# Editing a nanobody against a Psychroflexus sporulation related domain-containing protein

The target is a sporulation related domain-containing protein from Psychroflexus.

Target sequence: MKFKLLTIVLIGFNFCFSQHKIEGEKLKLTEDLLNLKAELVKSYQLKSTYRIQLFSGSLDAAQVTENNYMDSELDYKGFIHYEAPNYKFWVGNFKTRLEADRAYLEIREFFPNALVFRPGR

Starting nanobody, numbered sequentially along the chain: EVQLVESGGGLVQTGGSLRLSCTASGSISNFAKMGWYRQVPGTQYELVAGIFSTGRLKYEDSVKGRFTISRDNAKNTLYLQMNSLKPEDTGMYYCAGWTKGAVSKSWGQGTQVTVSS

Backbone model:
Amino acid sequence: MKFKLLTIVLIGFNFCFSQHKIEGEKLKLTEDLLNLKAELVKSYQLKSTYRIQLFSGSLDAAQVTENNYMDSELDYKGFIHYEAPNYKFWVGNFKTRLEADRAYLEIREFFPNALVFRPGR
Amino acid sequence: EVQLVESGGGLVQTGGSLRLSCTASGSISNFAKMGWYRQVPGTQYELVAGIFSTGRLKYEDSVKGRFTISRDNAKNTLYLQMNSLKPEDTGMYYCAGWTKGAVSKSWGQGTQVTVSS
């Protein structure tokens, strides 16, 4: 009876510790899956929308393009995007081609080599 | 290089109106954007009102409904109609234009606007 009681307590303690470890690993896996889902949704949204490319090349030249773009005081959000081996400067996040074309008409006046495109297609 | 010359600044009482003019030495249709900027004491230049070659307008929030930007391509002139003026509108006002395909703005020399209480 005393040995069986000690075995039950040890099994219960190990089960409780294992549940806390499993719960911690389940929480981390859930966070990892949520982060992966967020990255996949972001990647899909990038591919399903239109953007305007103002530059592709070296990092230094992309940063010059970024500074010139900020000086233009255009309203569209811009950022540097790396696609090996080039750094690209992209502006806008347009759900329709019509919205992108309207923005392009303004942007091309500053940046004649601007290109409307749809990422990942 | 296109030169820009502002005029129409001056002293006006609170609630008054002024019309600023900016005359270009060449065609203003060659600008991708033109605008009026002001320097608030102790700060950098801020855009007051802008007009894009497409006709799209942009206003600083503090001047919406009081100021109107316009242009006359035949006269190569940009205008700023300023109504319901306030003491905080006091400053040096500059005309600027971004030449199509260029990386920098052309600036005028400025015109002073002073709004008294």
């Amino acid at each position: 009876m005393k040995f069986k009681l000690l075995t039950i307590v040890l099994i219960g303690f190990n089960f409780c510790f294992s549940q806390h470890k499993i719960e911690g690993e389940k929480l981390k896996l859930t966070e990892d899956l949520l982060n992966l889902k967020a990255e996949l949704v972001k990647s899909y949204q990038l591919k399903s929308t239109y953007r305007i490319q103002l530059f592709s090349g070296s990092l230094d030249a992309a940063q010059v393009t970024e500074n010139n773009y900020m000086d233009s005081e255009l309203d569209y959000k811009g950022f540097i995007h790396y696609e090996a081996p080039n750094y690209k400067f992209w502006v806008g996040n347009f759900k329709t081609r019509l919205e992108a074309d309207r923005a392009y008409l303004e942007i091309r006046e500053f940046f004649p080599n601007a290109l409307v495109f749809r990422p990942g297609r | 290089e296109v030169q820009l010359v502002e005029s129409g600044g001056g002293l006006v009482q609170t609630g008054g109106s002024l019309r600023l003019s900016c005359t270009a030495s060449g065609s203003i249709s060659n600008f991708a954007k033109m605008g009026w900027y002001r320097q608030v004491p102790g700060t950098q230049y801020e855009l007051v009102a802008g007009i894009f070659s497409t006709g799209r307008l942009k206003y600083e929030d503090s001047v919406k409904g009081r100021f109107t930007i316009s242009r006359d391509n035949a006269k190569n002139t940009l205008y700023l109609q300023m109504n319901s003026l306030k003491p905080e509108d006091t400053g040096m006002y500059y005309c600027a234009g971004w030449t199509k395909g260029a990386v920098s703005k052309s600036w005028g020399q400025g015109t002073q606007v002073t709004v008294s209480s």

All structures and binding effects here are computed rather than measured, and they may be mistaken.

## Step 1: A32Y, K58T and K105R

Problem: Quick sanity check on A32Y, K58T and K105R: predicted gain, loss or wash?

Solution: A large loss, with no reliable binding pose. In the starting binder, Ala32 in CDR1 rests against the target's Glu109 and Phe110. Lys58 in CDR2 forms a salt bridge with target Asp75, and Lys105 in CDR3 hydrogen-bonds to the backbone of target Asp71. Tyrosine may crowd the first site and threonine cannot keep the salt bridge, but no single edit can be blamed.

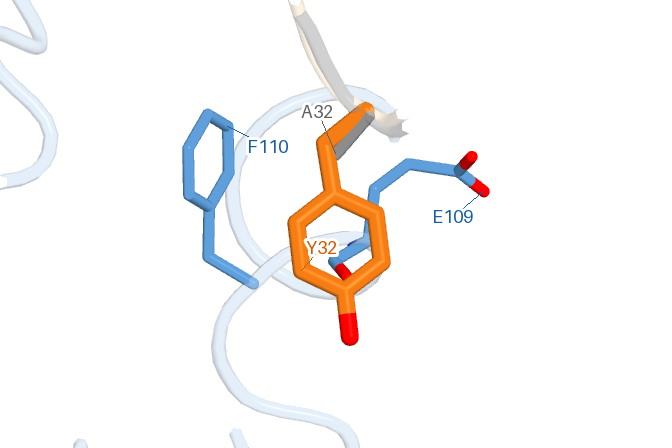
A32Y is laid onto the earlier pose beside target Glu109 and Phe110, with the old side chain gray, the new one orange and target residues blue. Each close-up shows one of several predicted models, with close polar atoms joined by dashes; the discussion ignores those that don't recur across predictions.

## Step 2: S53G

Problem: If S53G were made, would predicted binding suffer?

Solution: No, it would hold about steady. Ser53 in CDR2 hydrogen-bonds to the target's Glu109, which glycine only grazes. The binder's Thr54 gains contact with target Leu105, while its Trp98 and Lys105 lose contacts with target Asp71. The serine's hydrogen bond seems dispensable, but the starting design stays.

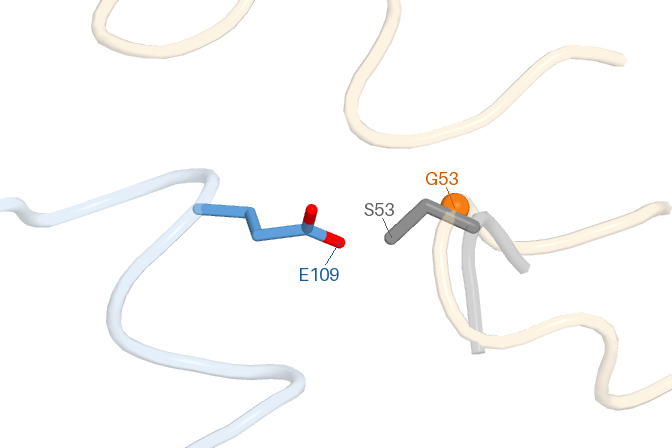
S53G is shown with target Glu109.

## Step 3: K100E

Problem: How would K100E change the binder's modelled engagement with the target?

Solution: It weakens engagement sharply, leaving no trustworthy pose. Lys100 in CDR3 lies along the target's Glu109 and pairs with its charge. Glutamate probably turns that attraction into repulsion.

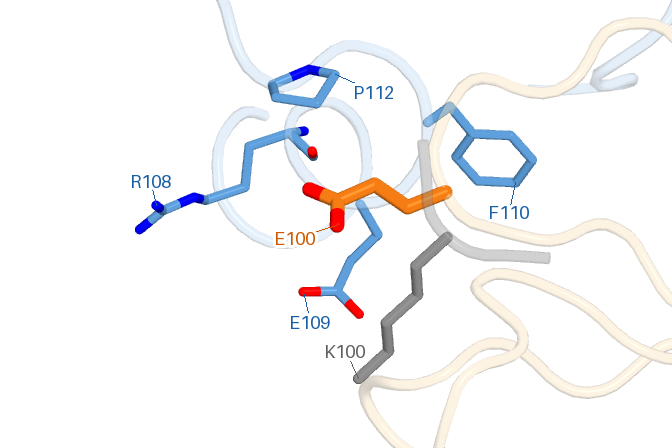
K100E is laid onto the earlier pose near target Arg108, Glu109, Phe110 and Pro112.

## Step 4: T54L, V103P and S104R

Problem: Do T54L, V103P and S104R add up to a predicted gain, loss or wash?

Solution: A gain, and all three are carried forward. In CDR2, Thr54 hydrogen-bonds to the target's Glu106, whereas leucine settles against target Leu105, trading a polar contact for a hydrophobic one. In CDR3, Val103 only brushes target Asn68, while proline sits against it. Neither serine nor arginine at binder position 104 makes a lasting contact. The new packing may explain the gain, though the credit cannot be divided.

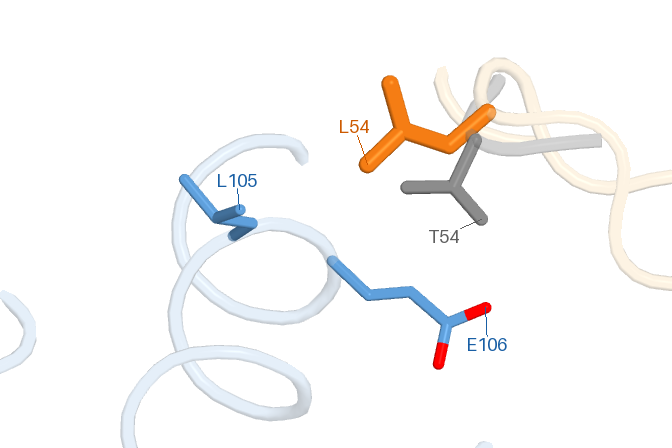
T54L is shown with target Leu105 and Glu106.

## Step 5: F52A, W98Y and P103E

Problem: Would F52A, W98Y and P103E hurt predicted binding?

Solution: Yes, severely, and no dependable pose emerges. In the best design so far, Phe52 in CDR2 covers the target's Leu74, Glu106 and Phe110. Trp98 in CDR3 leans on target Ser72 and Phe110, and Pro103 meets target Asn68. Shrinking two aromatic side chains while adding an acid near an acidic surface could hurt in several ways.

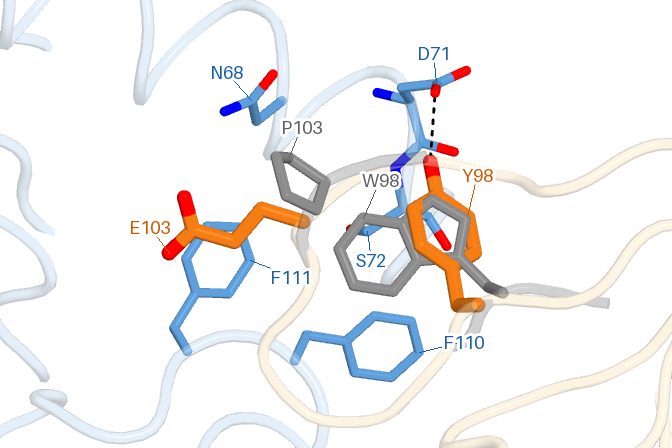
W98Y and P103E are shown with target Asn68, Asp71, Ser72 and Phe110.

## Step 6: S53G, L57T and W98R

Problem: What would S53G, L57T and W98R do to modelled engagement?

Solution: They strengthen it, and this becomes the best design so far. Like the tryptophan, the binder's Arg98 lies against the target's Ser72 and Phe110, but it adds a salt bridge to Asp71 and a hydrogen bond to the backbone of Asn68. Arginine suits such a site, with a long stem for packing and a charged tip for bonding.

Gly53 again gives up the bond to target Glu109, CDR2 position 57 has no stable contact before or after, and the binder's Pro103 loosens from target Asn68. W98R is the likeliest contributor, though it is not tested alone.

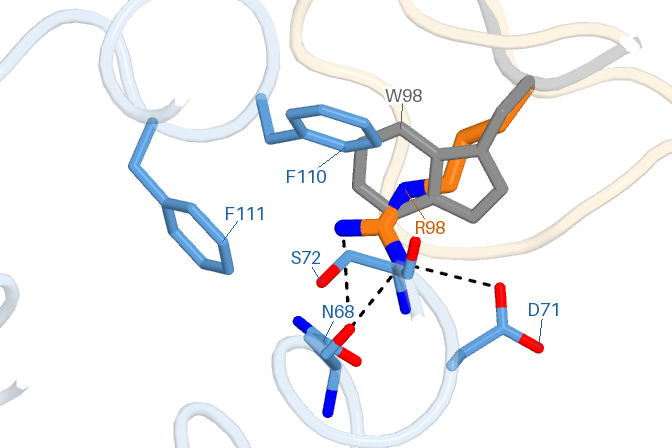
W98R is shown with target Asn68, Asp71, Ser72 and Phe110.

## Step 7: P103D

Problem: A quick check on P103D: predicted gain, loss or wash?

Solution: A large loss, with no credible pose. The binder's Pro103 now only skims the target's Asn68 and Asp71, so lost contacts hardly explain it. Aspartate may repel Asp71 or alter the shape of CDR3.

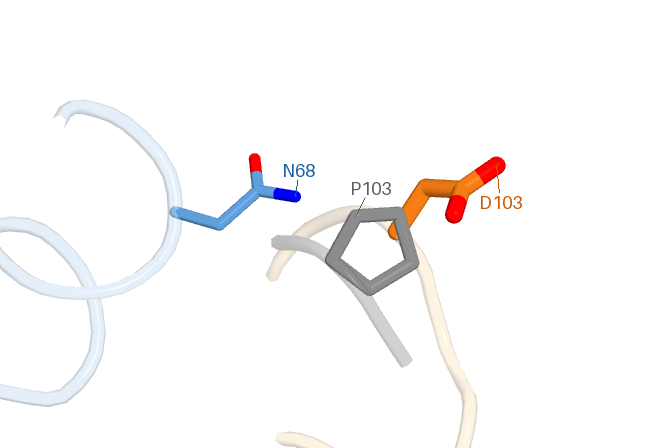
P103D is laid onto the earlier pose beside target Asn68.

## Step 8: L54F, K58L and R98S

Problem: If L54F, K58L and R98S were made, would predicted binding suffer?

Solution: Yes, greatly, and the binder finds no convincing placement. Its Leu54 touches target Leu105, its Lys58 bonds to target Asp75 and the backbone of Glu73, and its Arg98 pairs with target Asp71. Removing two salt bridges at once is a plausible cause, although the bulkier phenylalanine may contribute.

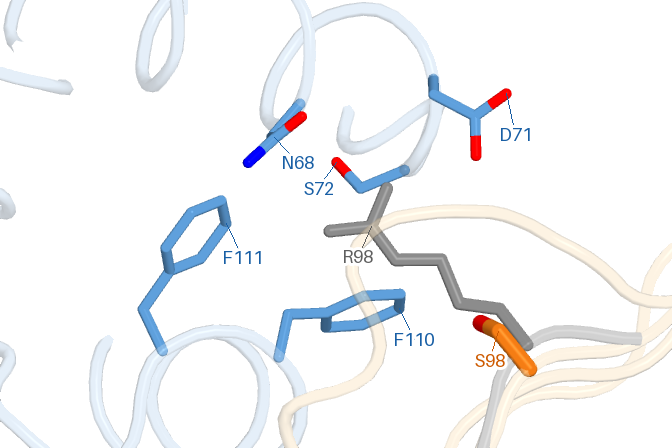
R98S is laid onto the earlier pose near target Asn68, Asp71, Ser72 and Phe110.

## Step 9: A32G

Problem: How would A32G change modelled engagement?

Solution: It weakens engagement drastically, and the pose becomes uncertain. The edit removes just one methyl group, from a binder residue nestled against the target's Glu109 and Phe110. That group may fill a snug space, and glycine may also make CDR1 too flexible.

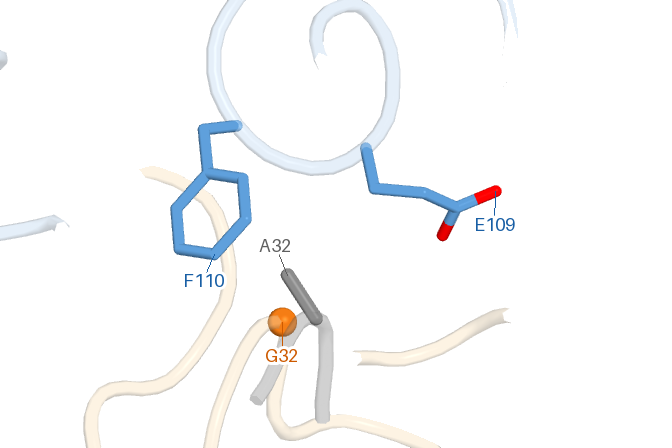
A32G is shown with target Glu109 and Phe110.

## Step 10: K33F

Problem: Is K33F a predicted gain, loss or wash?

Solution: A gain, and the edit is kept. Lys33 in CDR1 forms a salt bridge with the target's Glu73 and touches Phe110. Phenylalanine gives up the charge pair but presses against both residues, and the binder's Phe52 now reaches Glu73 too. Packing around target Phe110 and the stem of Glu73 seems worth more here than the salt bridge.

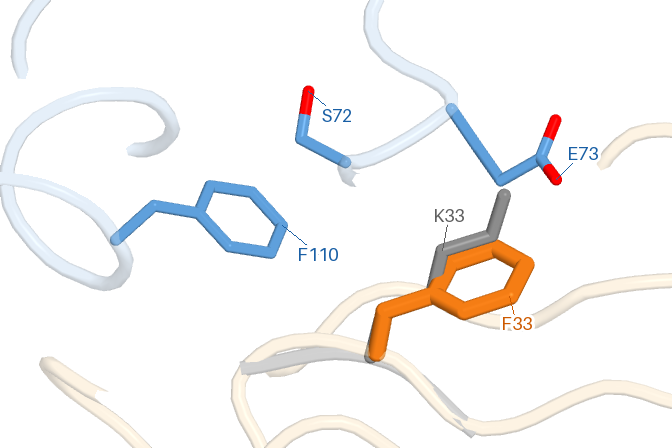
K33F is shown with target Ser72, Glu73 and Phe110.

## Step 11: K105H

Problem: Would K105H harm predicted binding?

Solution: Yes, badly, with no reliable pose remaining. In the best design so far, the binder's Lys105 lies against target Asp71, hydrogen-bonds with it, and forms salt bridges to both Asp71 and Glu73. Histidine is shorter and mostly neutral, so it probably cannot serve both acids.

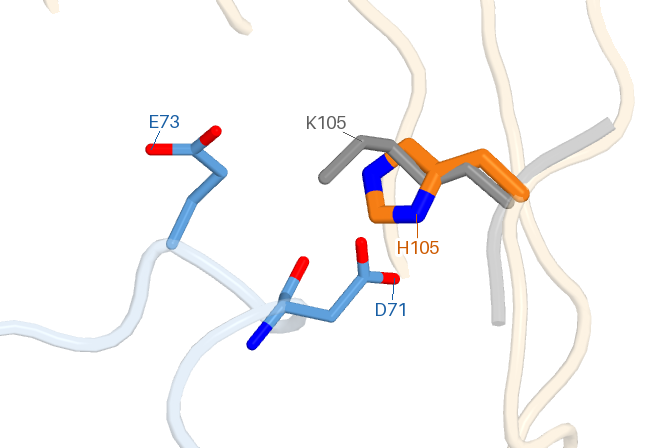
K105H is laid onto the earlier pose beside target Asp71 and Glu73.

## Step 12: F52S, R98K and G101R

Problem: How would F52S, R98K and G101R affect modelled engagement?

Solution: They weaken it greatly. The binder's Phe52 spans target Glu73, Leu74, Glu106 and Phe110, while serine holds none of them. Lys98 keeps the arginine's partners, including target Asp71. Gly101 in CDR3 makes a backbone-to-backbone hydrogen bond with target Glu109, which Arg101 exchanges for contact with Pro112. The binder's framework Leu47 also leaves target Glu73. These contacts point toward positions 52 and 101, without separating them.

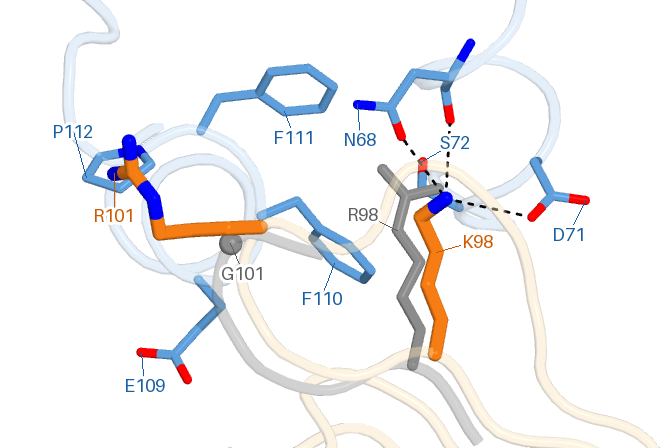
R98K and G101R are shown with target Asn68, Asp71, Glu109, Phe110 and Pro112.

## Step 13: K58H

Problem: Quick sanity check on K58H: predicted gain, loss or wash?

Solution: A loss. The binder's Lys58 reaches the target's Asp75 and the backbone of Glu73, but histidine keeps no consistent contact. New packing between binder Arg56 and target Glu106 does not compensate. Both length and charge appear to matter.

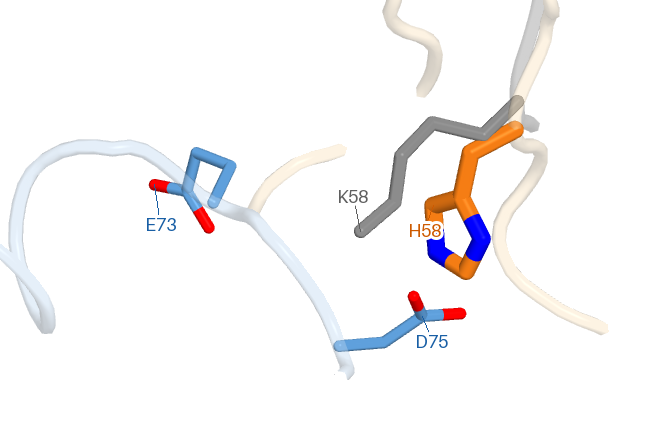
K58H is shown with target Glu73 and Asp75.

## Step 14: A32E, G53L and R98G

Problem: If A32E, G53L and R98G were made, would predicted binding suffer?

Solution: Yes, heavily, and no pose can be trusted. The binder's Ala32 and Gly53 both lie by target Glu109, where glutamate could repel and leucine could crowd. Glycine at binder position 98 removes the side chain that links target Asn68, Asp71, Ser72 and Phe110. Any of these might be responsible.

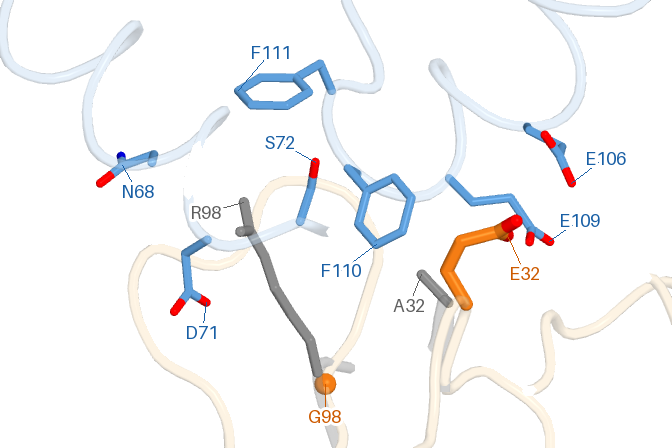
R98G and A32E are laid onto the earlier pose near target Asn68, Asp71, Glu109 and Phe110.

## Step 15: F52Y, L54R and R104L

Problem: How would F52Y, L54R and R104L change modelled engagement?

Solution: They weaken it sharply, leaving the binder without a settled pose. Tyrosine adds a hydroxyl to the closely surrounded ring at binder position 52, and arginine puts a charge where Leu54 meets target Leu105. The binder's Arg104 only grazes target Asp71, though its charge may help from a distance. The individual effects remain unknown.

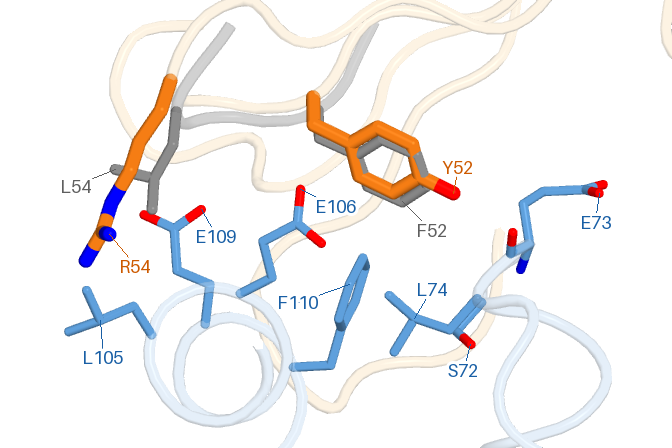
F52Y and L54R are laid onto the earlier pose near target Glu73, Leu74, Leu105, Glu106 and Phe110.

## Step 16: K100P

Problem: Does K100P bring a predicted gain, loss or wash?

Solution: A loss. Proline drops the binder's Lys100 salt bridge to target Glu109 and hardly reaches that residue. Neighbouring Gly101 loses its backbone bond to Glu109 too, although binder Arg98 gains a hydrogen bond to target Asn68. The drop is milder than with glutamate in Step 3, consistent with a missing charge costing less than a reversed one.

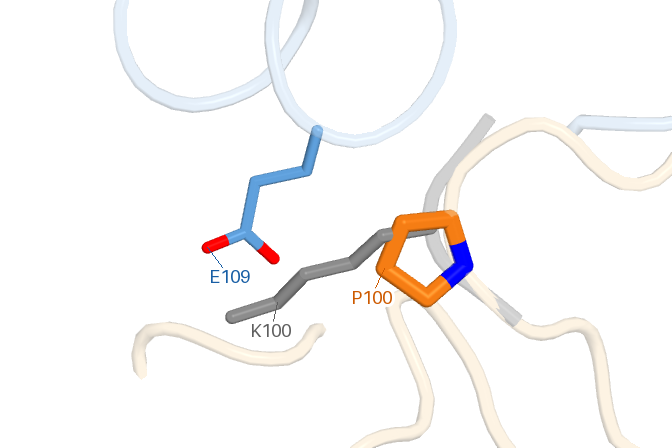
K100P is shown with target Glu109.

## Step 17: A32S, G53F and G101D

Problem: Would A32S, G53F and G101D hurt predicted binding?

Solution: Yes, by a wide margin. The binder's Ser32 keeps alanine's packing and adds a hydrogen bond to the backbone of target Glu109. Phe53 rests on Glu109, which glycine only brushes, and binder Arg98 gains a bond to target Asn68. However, Asp101 loses glycine's backbone bond to Glu109 and brings a like charge nearby. This may outweigh the added contacts, but the edit is not isolated.

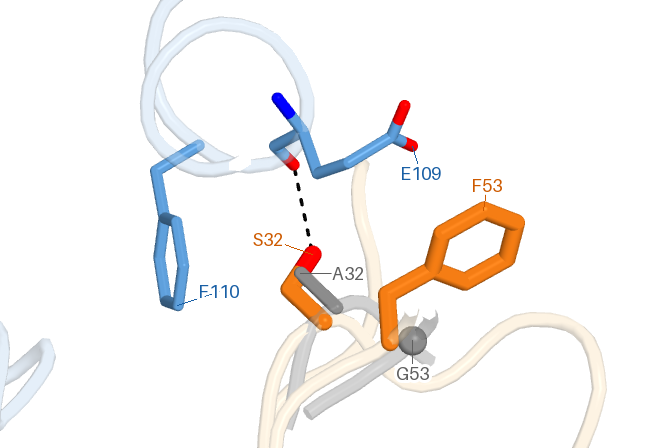
A32S and G53F are shown with target Glu109 and Phe110.

## What this target wants from a binder

The best design overall comes from Step 10 and carries K33F, S53G, T54L, L57T, W98R, V103P and S104R. It is predicted to bind far better than the start, with a confidently modelled interface.

Final sequence: EVQLVESGGGLVQTGGSLRLSCTASGSISNFAFMGWYRQVPGTQYELVAGIFGLGRTKYEDSVKGRFTISRDNAKNTLYLQMNSLKPEDTGMYYCAGRTKGAPRKSWGQGTQVTVSS

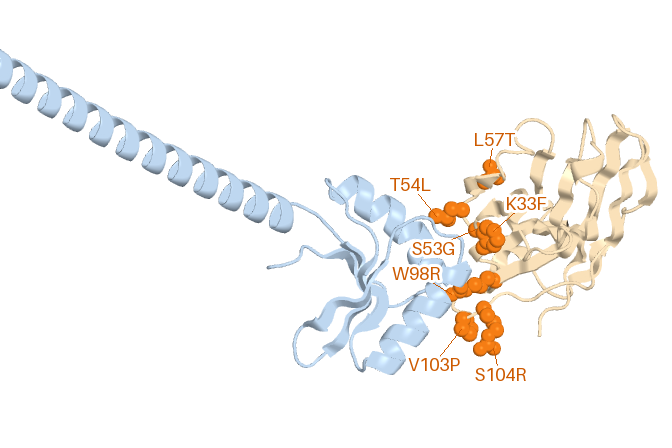
The final complex shows the target in pale blue, the binder in pale orange and the side chains that differ from the start as orange spheres.

The predictions favor close packing around the target's Phe110, with a small alanine at binder position 32 and phenylalanines at 33 and 52. The binder's Leu54 covers target Leu105, and its framework Tyr37 and Leu47 meet target Glu73.

Around that core, they favor long, positive side chains facing the target's acids: binder Arg56 to Glu106, Lys58 to Asp75, Arg98 to Asp71, Lys100 to Glu109, and Lys105 to Asp71 and Glu73. Binder Gly101 adds a backbone bond to target Glu109. Charge does not win everywhere, since phenylalanine outperforms lysine at position 33.

Single edits argue against acids at binder positions 100 and 103, histidine at 58 and 105, proline at 100 and glycine at 32. Combined edits suggest, less firmly, that the predictions also disfavor shrinking Phe52, cutting Arg98 down to a small residue, or replacing Gly101.